Engineer: The site centers on an aspartate that juts from an alanine-rich helix. The target is a DUF3168 domain-containing protein from Burkholderiales, possibly just one domain of it, and the binder is a nanobody.

The target sequence: MTIQEQLFALLSNATPAAERVYPLIAPDAVARPYVIFQRVSANTENILYGSSGLINTRIQLDVYATTYAQAQDIAAAIDGLMAAWNVQNVSVLSQDFYEPDAKLHRASIDYSIWHP

The starting nanobody: QVQLQESGGGLVEAGGSLRLSCLGSGLTDTPPYMGWFRQAPGKEREFVASIIRSDGFTNYADSVKGRFTISRDNAKNTVYLQMSSLKPEDTAVYYCAGAIRRGSWVWGQGTQVTVSS

Analyst: That aspartate is the target's Asp73, and a loop carrying Ala14, Thr15 and Pro16 lies beside it. Numbering is sequential along each chain, with no antibody scheme. All structures and binding effects here come from a prediction model, not from laboratory measurement.

Engineer: What does R102P do? The binder's Arg102, in CDR3, hydrogen-bonds to the target's Gln72, rests on Ala75 and forms a salt bridge with Asp96.

Analyst: It comes out behind in the prediction, with no reliable pose. Proline cannot make those polar contacts and also constrains the backbone, and either could matter.

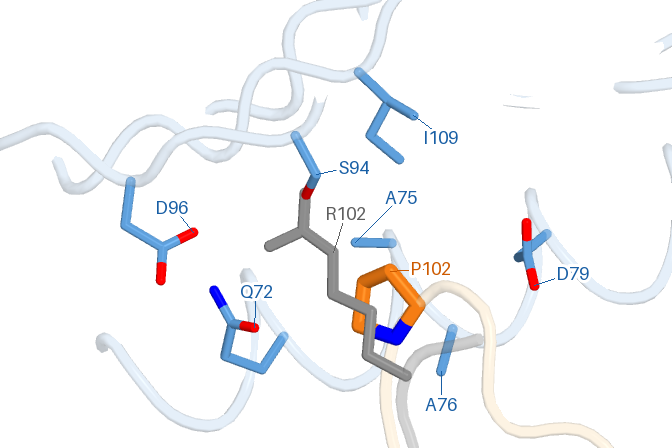
R102P near the target's Gln72, Ala75 and Asp96, with the old side chain gray, the new one orange and target residues blue. Here and below, any dashes link polar atoms that lie close in one sampled model; some don't hold up in repeat predictions, and the text doesn't count them.

Engineer: And Y33V/S50K/R102Q? Besides Arg102, that changes CDR1's Tyr33, which lies on the target's Ala77, and CDR2's Ser50, which grazes Ala14.

Analyst: Predicted binding is weaker, and the model cannot place the nanobody with confidence. Losing the ring, adding a long lysine or losing the salt bridge could each be responsible.

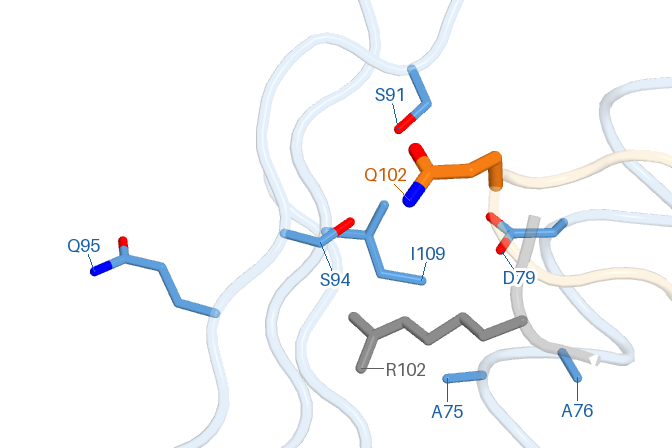
R102Q laid onto the earlier pose, near the target's Ala75, Asp79 and Ser94.

Engineer: What about S104E/W105V in CDR3? Ser104 has no stable contact, and Trp105 sits on the target's Gly80.

Analyst: Predicted binding is improved, so this becomes the parent sequence. Val105 meets the target's Asp79 and Ala83, while Glu104 finds no steady partner. The nanobody shifts, bringing its Tyr33 onto Gly80 and its Phe37 from Leu81 to Ala84. A smaller side chain may seat better on this helix, though neither swap is isolated.

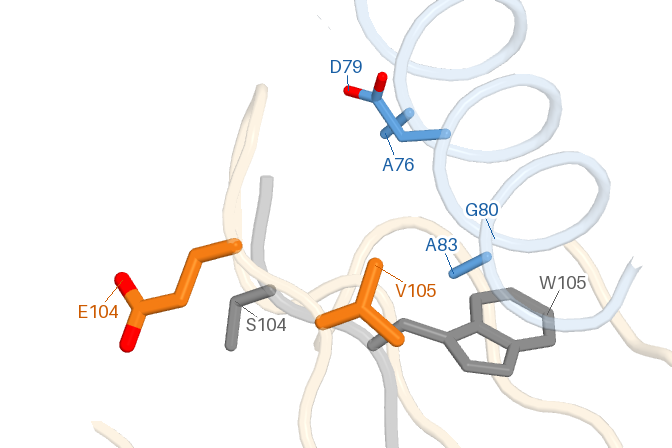
W105V and S104E beside the target's Asp79, Gly80 and Ala83.

Engineer: How does R53Y/F57L/N59D fare in CDR2? Arg53 forms a salt bridge with the target's Asp73, Phe57 covers Thr15 and Pro16, and Asn59 brushes Asn13 and Ala14.

Analyst: It is far less likely to bind, by the model, and no dependable pose emerges. Tyrosine cannot keep the salt bridge, and aspartate brings a negative charge toward the target's loop. Both are plausible costs.

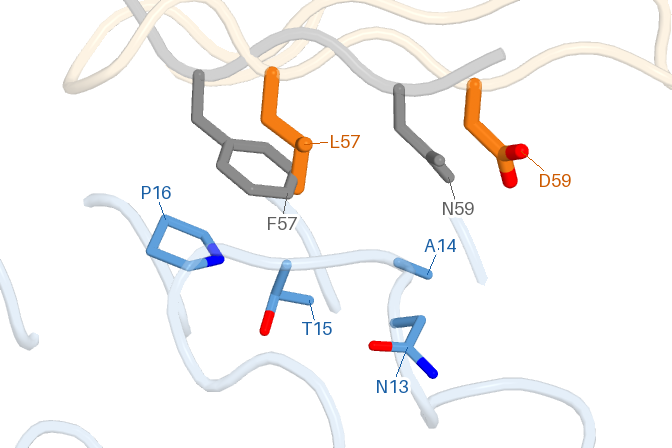
F57L and N59D along the target's Asn13, Ala14, Thr15 and Pro16.

Engineer: Take Y33N/D55Y. The binder's Tyr33 now spans the target's Ala77 and Gly80, while its Asp55 only skims Pro16 and Gln70.

Analyst: The pair is predicted to be strongly deleterious, leaving the docking uncertain. Asparagine probably covers that flat patch poorly, although a bulky tyrosine at 55 could also interfere.

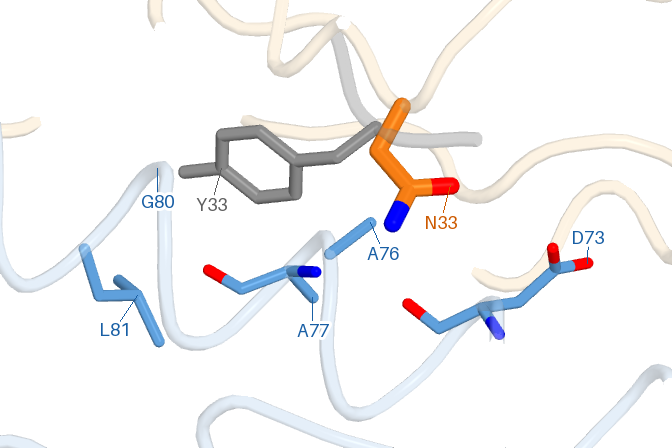
Y33N laid onto the earlier pose, facing the target's Ala77 and Gly80.

Engineer: What of R53K alone? It keeps the positive charge where the binder's Arg53 pairs with the target's Asp73.

Analyst: Predicted binding is much weaker, with no convincing pose. Charge alone seems insufficient in this parent sequence, perhaps because arginine's broad guanidinium group engages the carboxylate in a way lysine cannot.

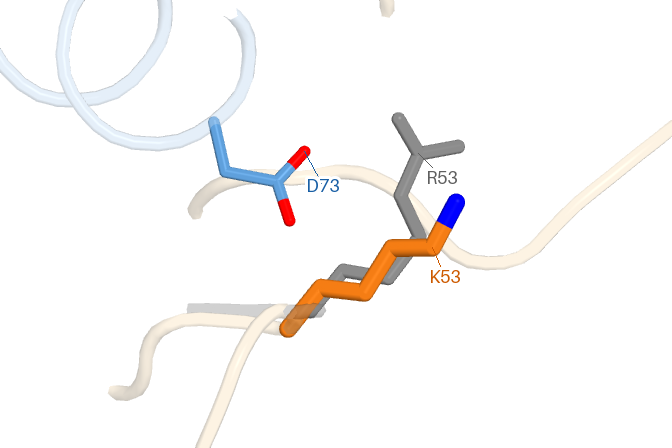
R53K next to the target's Asp73.

Engineer: Then F57L/V105L? The binder's Phe57 lies over the target's Thr15 and Pro16, and its Val105 against Asp79 and Ala83.

Analyst: This mutant comes out far ahead in the prediction and becomes the parent sequence. Leu57 touches the target's Pro16 and Pro33, and Leu105 reaches Gly80, Leu81 and Ala84. The pose shifts, so the binder's Tyr33 hydrogen-bonds to the backbone of Ala14 and its Phe47 meets Asn13 and Ala14. The leucines may fit these nonpolar patches better, but I cannot divide the credit.

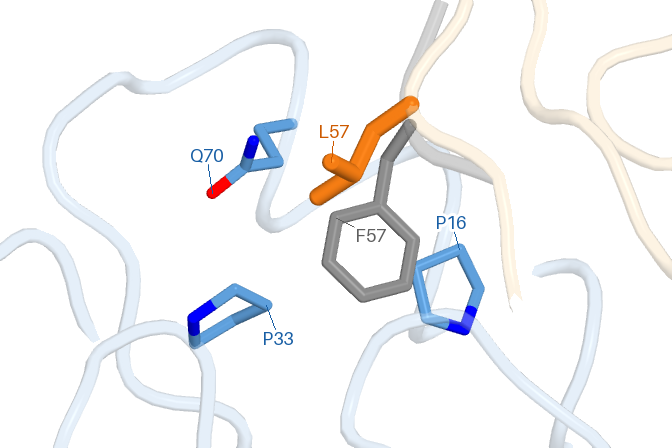
F57L near the target's Pro16, Pro33 and Gln70, with the old binder laid onto the new pose.

Engineer: How about M34V/R53K/R101T? The binder's Met34 and Arg101 have no lasting contacts. Its Arg53 holds the target's Asp73 by a salt bridge and a backbone hydrogen bond.

Analyst: Predicted binding is stronger, and all three swaps carry forward. Lys53 keeps only the backbone bond, while the binder's Ala99 gains contact with the target's Ala76 and its Arg102 bonds to Ser94. The contacts don't readily explain the gain. Lysine was costly before, so the shifted pose or the accompanying swaps may make the salt bridge dispensable.

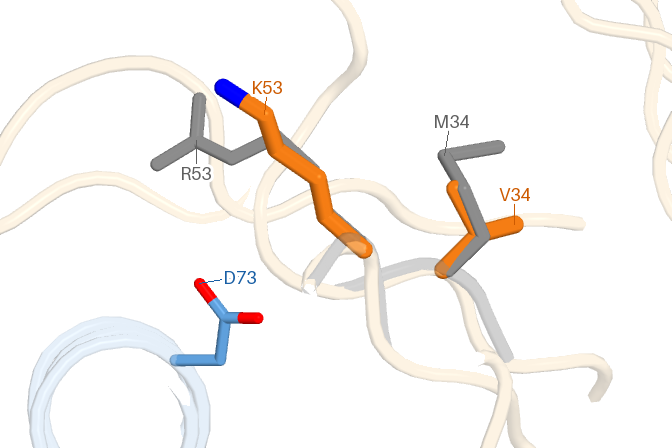
R53K and M34V, shown with the target's Asp73.

Engineer: What happens with R102L? Here the binder's Arg102 leans on the target's Asp79 and hydrogen-bonds to Ser94.

Analyst: Predicted binding is essentially unchanged, and the parent sequence stays. Leu102 just grazes Asp79, and the binder's Tyr33 adds packing against Ala14. The bond to Ser94 appears to contribute little. Since proline fared worse earlier, backbone freedom may matter more than charge, though the parent sequences differ.

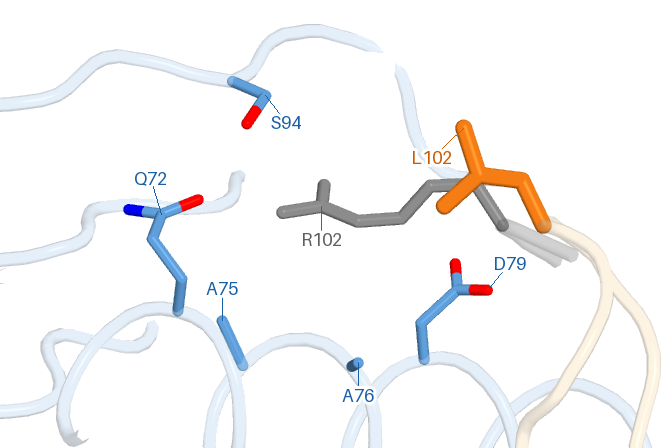
R102L near the target's Asp79 and Ser94.

Engineer: Consider Y33V/S54A/N59L. The binder's Tyr33 touches the target's Ala14 and Ala77. Ser54 hydrogen-bonds to Asp73 and abuts Ala69, and Asn59 bonds to the backbone of Asn13 and Thr15.

Analyst: Predicted binding is sharply reduced, and no trustworthy pose remains. Each swap removes a hydrogen-bonding side chain, which probably leaves polar groups on the target without partners.

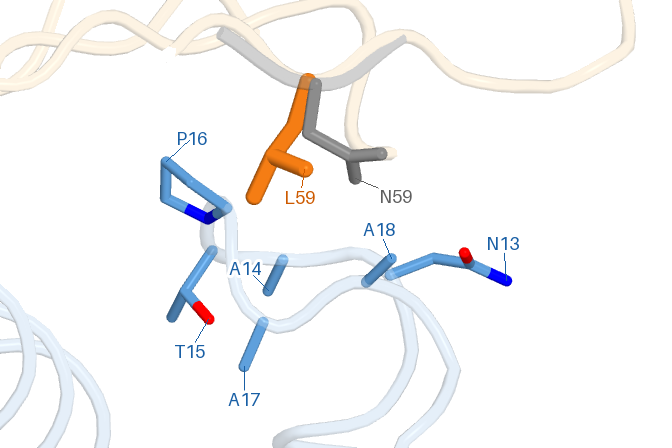
N59L laid onto the earlier pose, beside the target's loop from Asn13 to Ala18.

Engineer: And T58L? The binder's Thr58, in CDR2, makes only glancing contact with the target's Pro16.

Analyst: That is predicted to be neutral and is not kept. Leucine hardly reaches Pro16 either, so the extra nonpolar surface presumably goes unused.

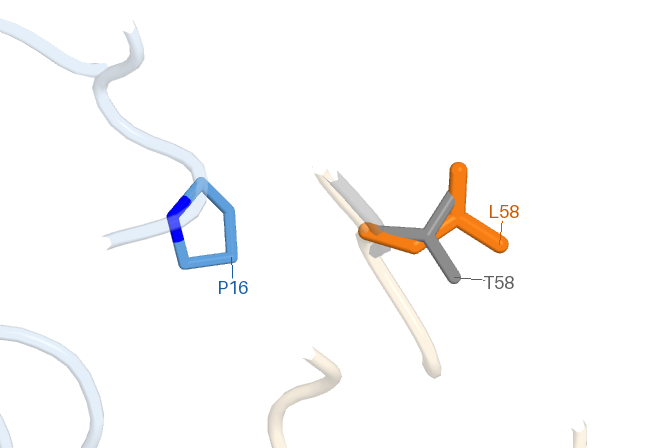
T58L near the target's Pro16.

Engineer: Where does Y33K/I52P/S54F land? The binder's Tyr33 links the target's Ala14 and Ala77, its Ile52 rests on Pro16 and Asp73, and its Ser54 bonds to Asp73.

Analyst: Far behind in the prediction, without a settled pose. Lysine puts charge on a nonpolar patch, proline may distort CDR2, and phenylalanine replaces a small hydrogen-bond donor with bulk. Any of these might suffice.

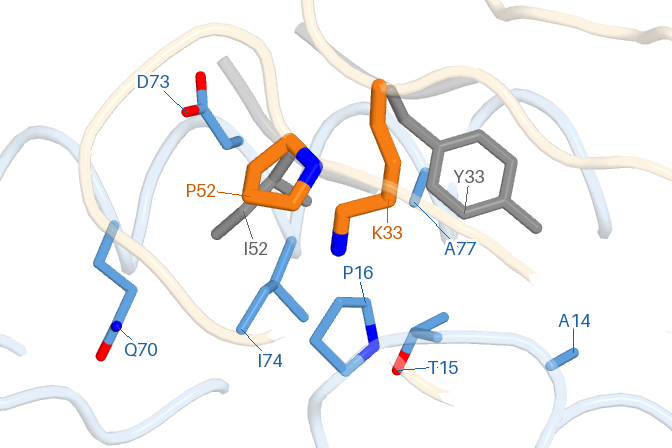
Y33K and I52P laid onto the earlier pose, near the target's Ala14, Pro16, Asp73 and Ala77.

Engineer: What about Y33F/L105V? Tyr33 gives its hydroxyl to the backbone of the target's Ala14, and Leu105 contacts Gly80, Leu81 and Ala84.

Analyst: By the model, it is much less likely to bind. Phe33 stays on Ala77 but loses the hydrogen bond, and Val105 lies against Asp79, Gly80 and Ala83. The pose shifts, and the binder's Lys53 loses its backbone bond to Asp73. The hydroxyl and leucine's longer reach may both help hold the nanobody in register.

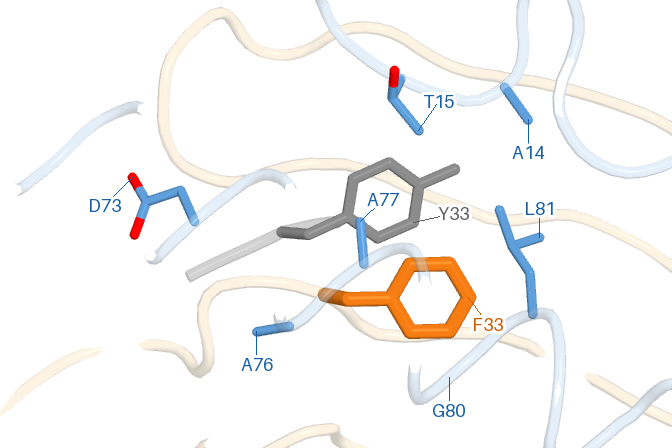
Y33F among the target's Ala14, Ala77 and Gly80.

Engineer: And S54N/L105T? The binder's Ser54 sits against the target's Ala69 and Asp73, and its Leu105 against Gly80, Leu81 and Ala84.

Analyst: Predicted binding is greatly reduced, and the placement becomes unreliable. Asparagine can donate hydrogen bonds but may be too large here, while threonine is shorter and more polar than leucine. The effects cannot be separated.

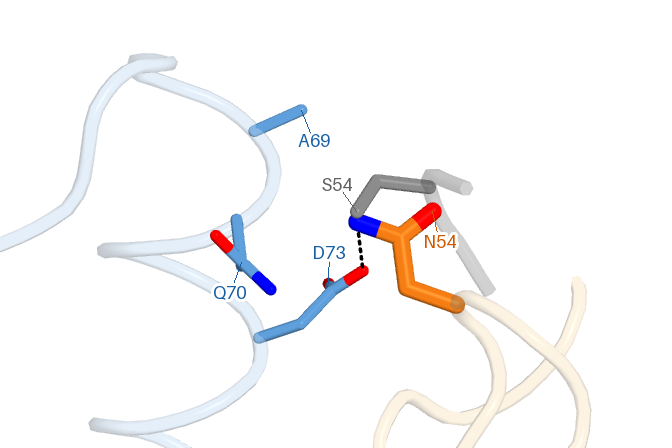
S54N beside the target's Ala69, Gln70 and Asp73.

Engineer: What does P32L do? The binder's Pro32, in CDR1, rests on the target's Asp73 and Ala76.

Analyst: It is predicted to be beneficial and joins the parent sequence. Leu32 keeps the same partners. The binder's Gly103 gains a backbone-to-backbone hydrogen bond with Gly80, its Arg102 reaches Ala75, and its Phe37 takes up Leu81, while its Leu105 leaves Leu81 and Ala84. Leucine may fill the space better or relax CDR1, letting neighboring loops settle.

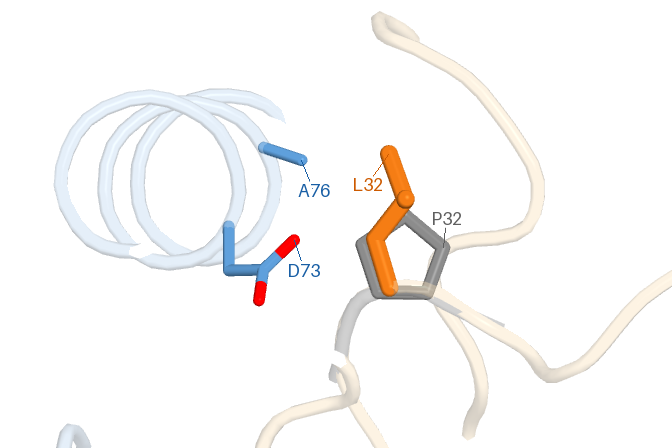
P32L against the target's Asp73 and Ala76.

Engineer: How does Y33F/N59Y do? The binder's Tyr33 bonds to the backbone of the target's Ala14. Its Asn59 bonds to that of Asn13 and Thr15, and touches Pro16 and Ala18.

Analyst: Predicted binding is far weaker. Phe33 keeps Ala77 and Tyr59 lies over Ala14, Thr15 and Pro16, but their hydrogen bonds to the loop are gone, as is the one from the binder's Lys53 to Asp73. Packing apparently cannot replace them. Both mutants with Phe33 fare badly, which implicates the hydroxyl without isolating it.

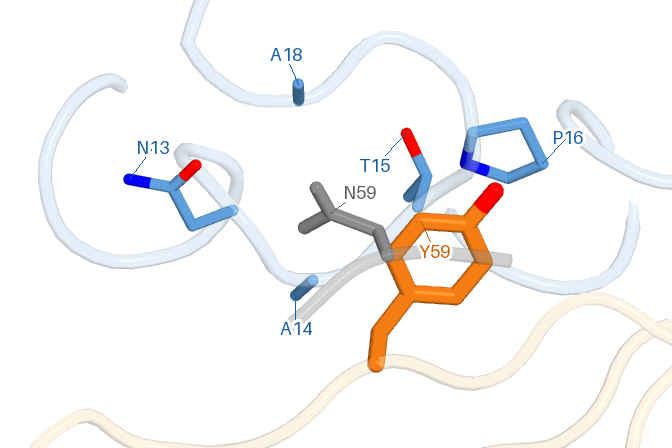
N59Y along the target's Asn13, Ala14, Thr15, Pro16 and Ala18.

Engineer: What of L57F/R102A? The binder's Leu57 touches the target's Pro16 and Pro33. Its Arg102 lies along Ala75 and Ala76, pairs with Asp79 and bonds to Ser94.

Analyst: It falls well behind in the prediction, with no credible pose. The ring may crowd the prolines in this orientation, and alanine gives up reach that leucine at 102 partly retained.

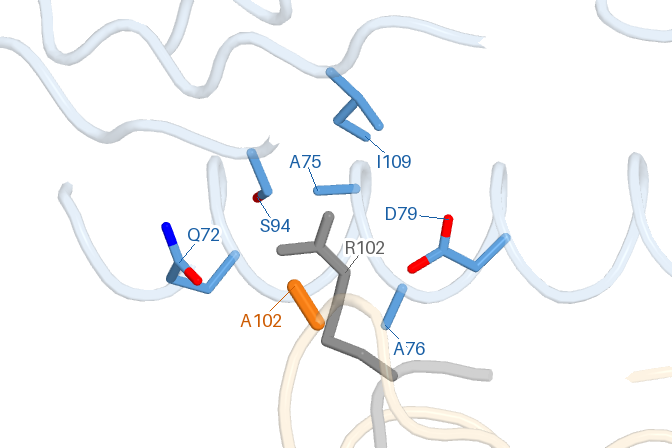
R102A near the target's Ala75, Ala76, Asp79 and Ser94.

Engineer: And Y33D/S54W/L57F? The binder's Tyr33 contacts the target's Ala14 and Ala77, its Ser54 contacts Ala69 and Asp73, and its Leu57 meets Pro16 and Pro33.

Analyst: The combination is predicted to be severely deleterious, and the model finds no firm arrangement. Aspartate brings like charge toward Asp73, and tryptophan probably overfills serine's space, though the blame cannot be assigned.

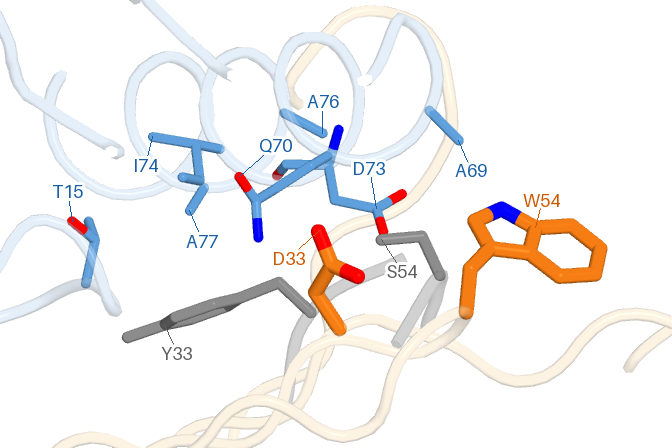
Y33D and S54W laid onto the earlier pose, near the target's Ala69, Asp73 and Ala77.

Engineer: Which design is best overall?

Analyst: The one carrying P32L/M34V/R53K/F57L/R101T/S104E/W105L. Its predicted binding is far stronger than at the start, and its modelled interface is confident.

Its sequence: QVQLQESGGGLVEAGGSLRLSCLGSGLTDTPLYVGWFRQAPGKEREFVASIIKSDGLTNYADSVKGRFTISRDNAKNTVYLQMSSLKPEDTAVYYCAGAITRGELVWGQGTQVTVSS

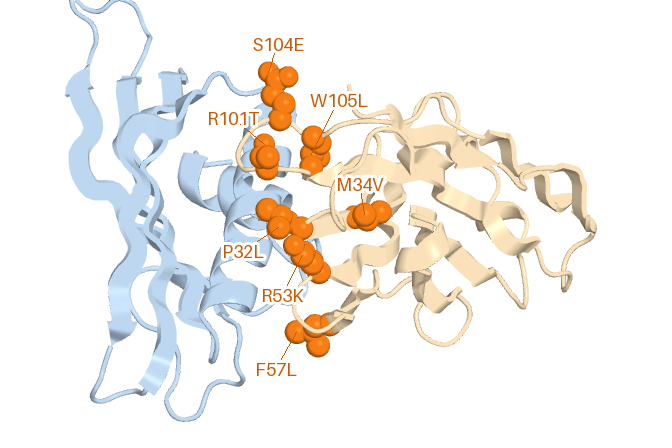
The final complex, target pale blue and binder pale orange, with side chains that differ from the start as orange spheres.

Engineer: So what does this target want from a binder?

Analyst: The predictions favor precise hydrogen bonds surrounded by moderate nonpolar packing. Around the target's Asp73, they favor a small donor, Ser54, flanked by the binder's Ile52 and Leu32. Position 53 contributes a backbone bond, and tolerates lysine only in the later background. For the target's loop from Asn13 to Thr15, they favor Tyr33 and Asn59, whose side chains bond to exposed backbone.

Leucine suits the binder's position 57, against the target's prolines, and 105, over Gly80. Arg102 complements the target's Asp79, though leucine did about as well when tried, and position 58 seems to offer little.

The predictions disfavor proline at 102 and mutants that replace Tyr33, Ser54 or Asn59, or that shorten Leu105 or restore Phe57 in the later pose. Apart from the proline, those warnings rest on combined swaps, so they are less certain for any single position.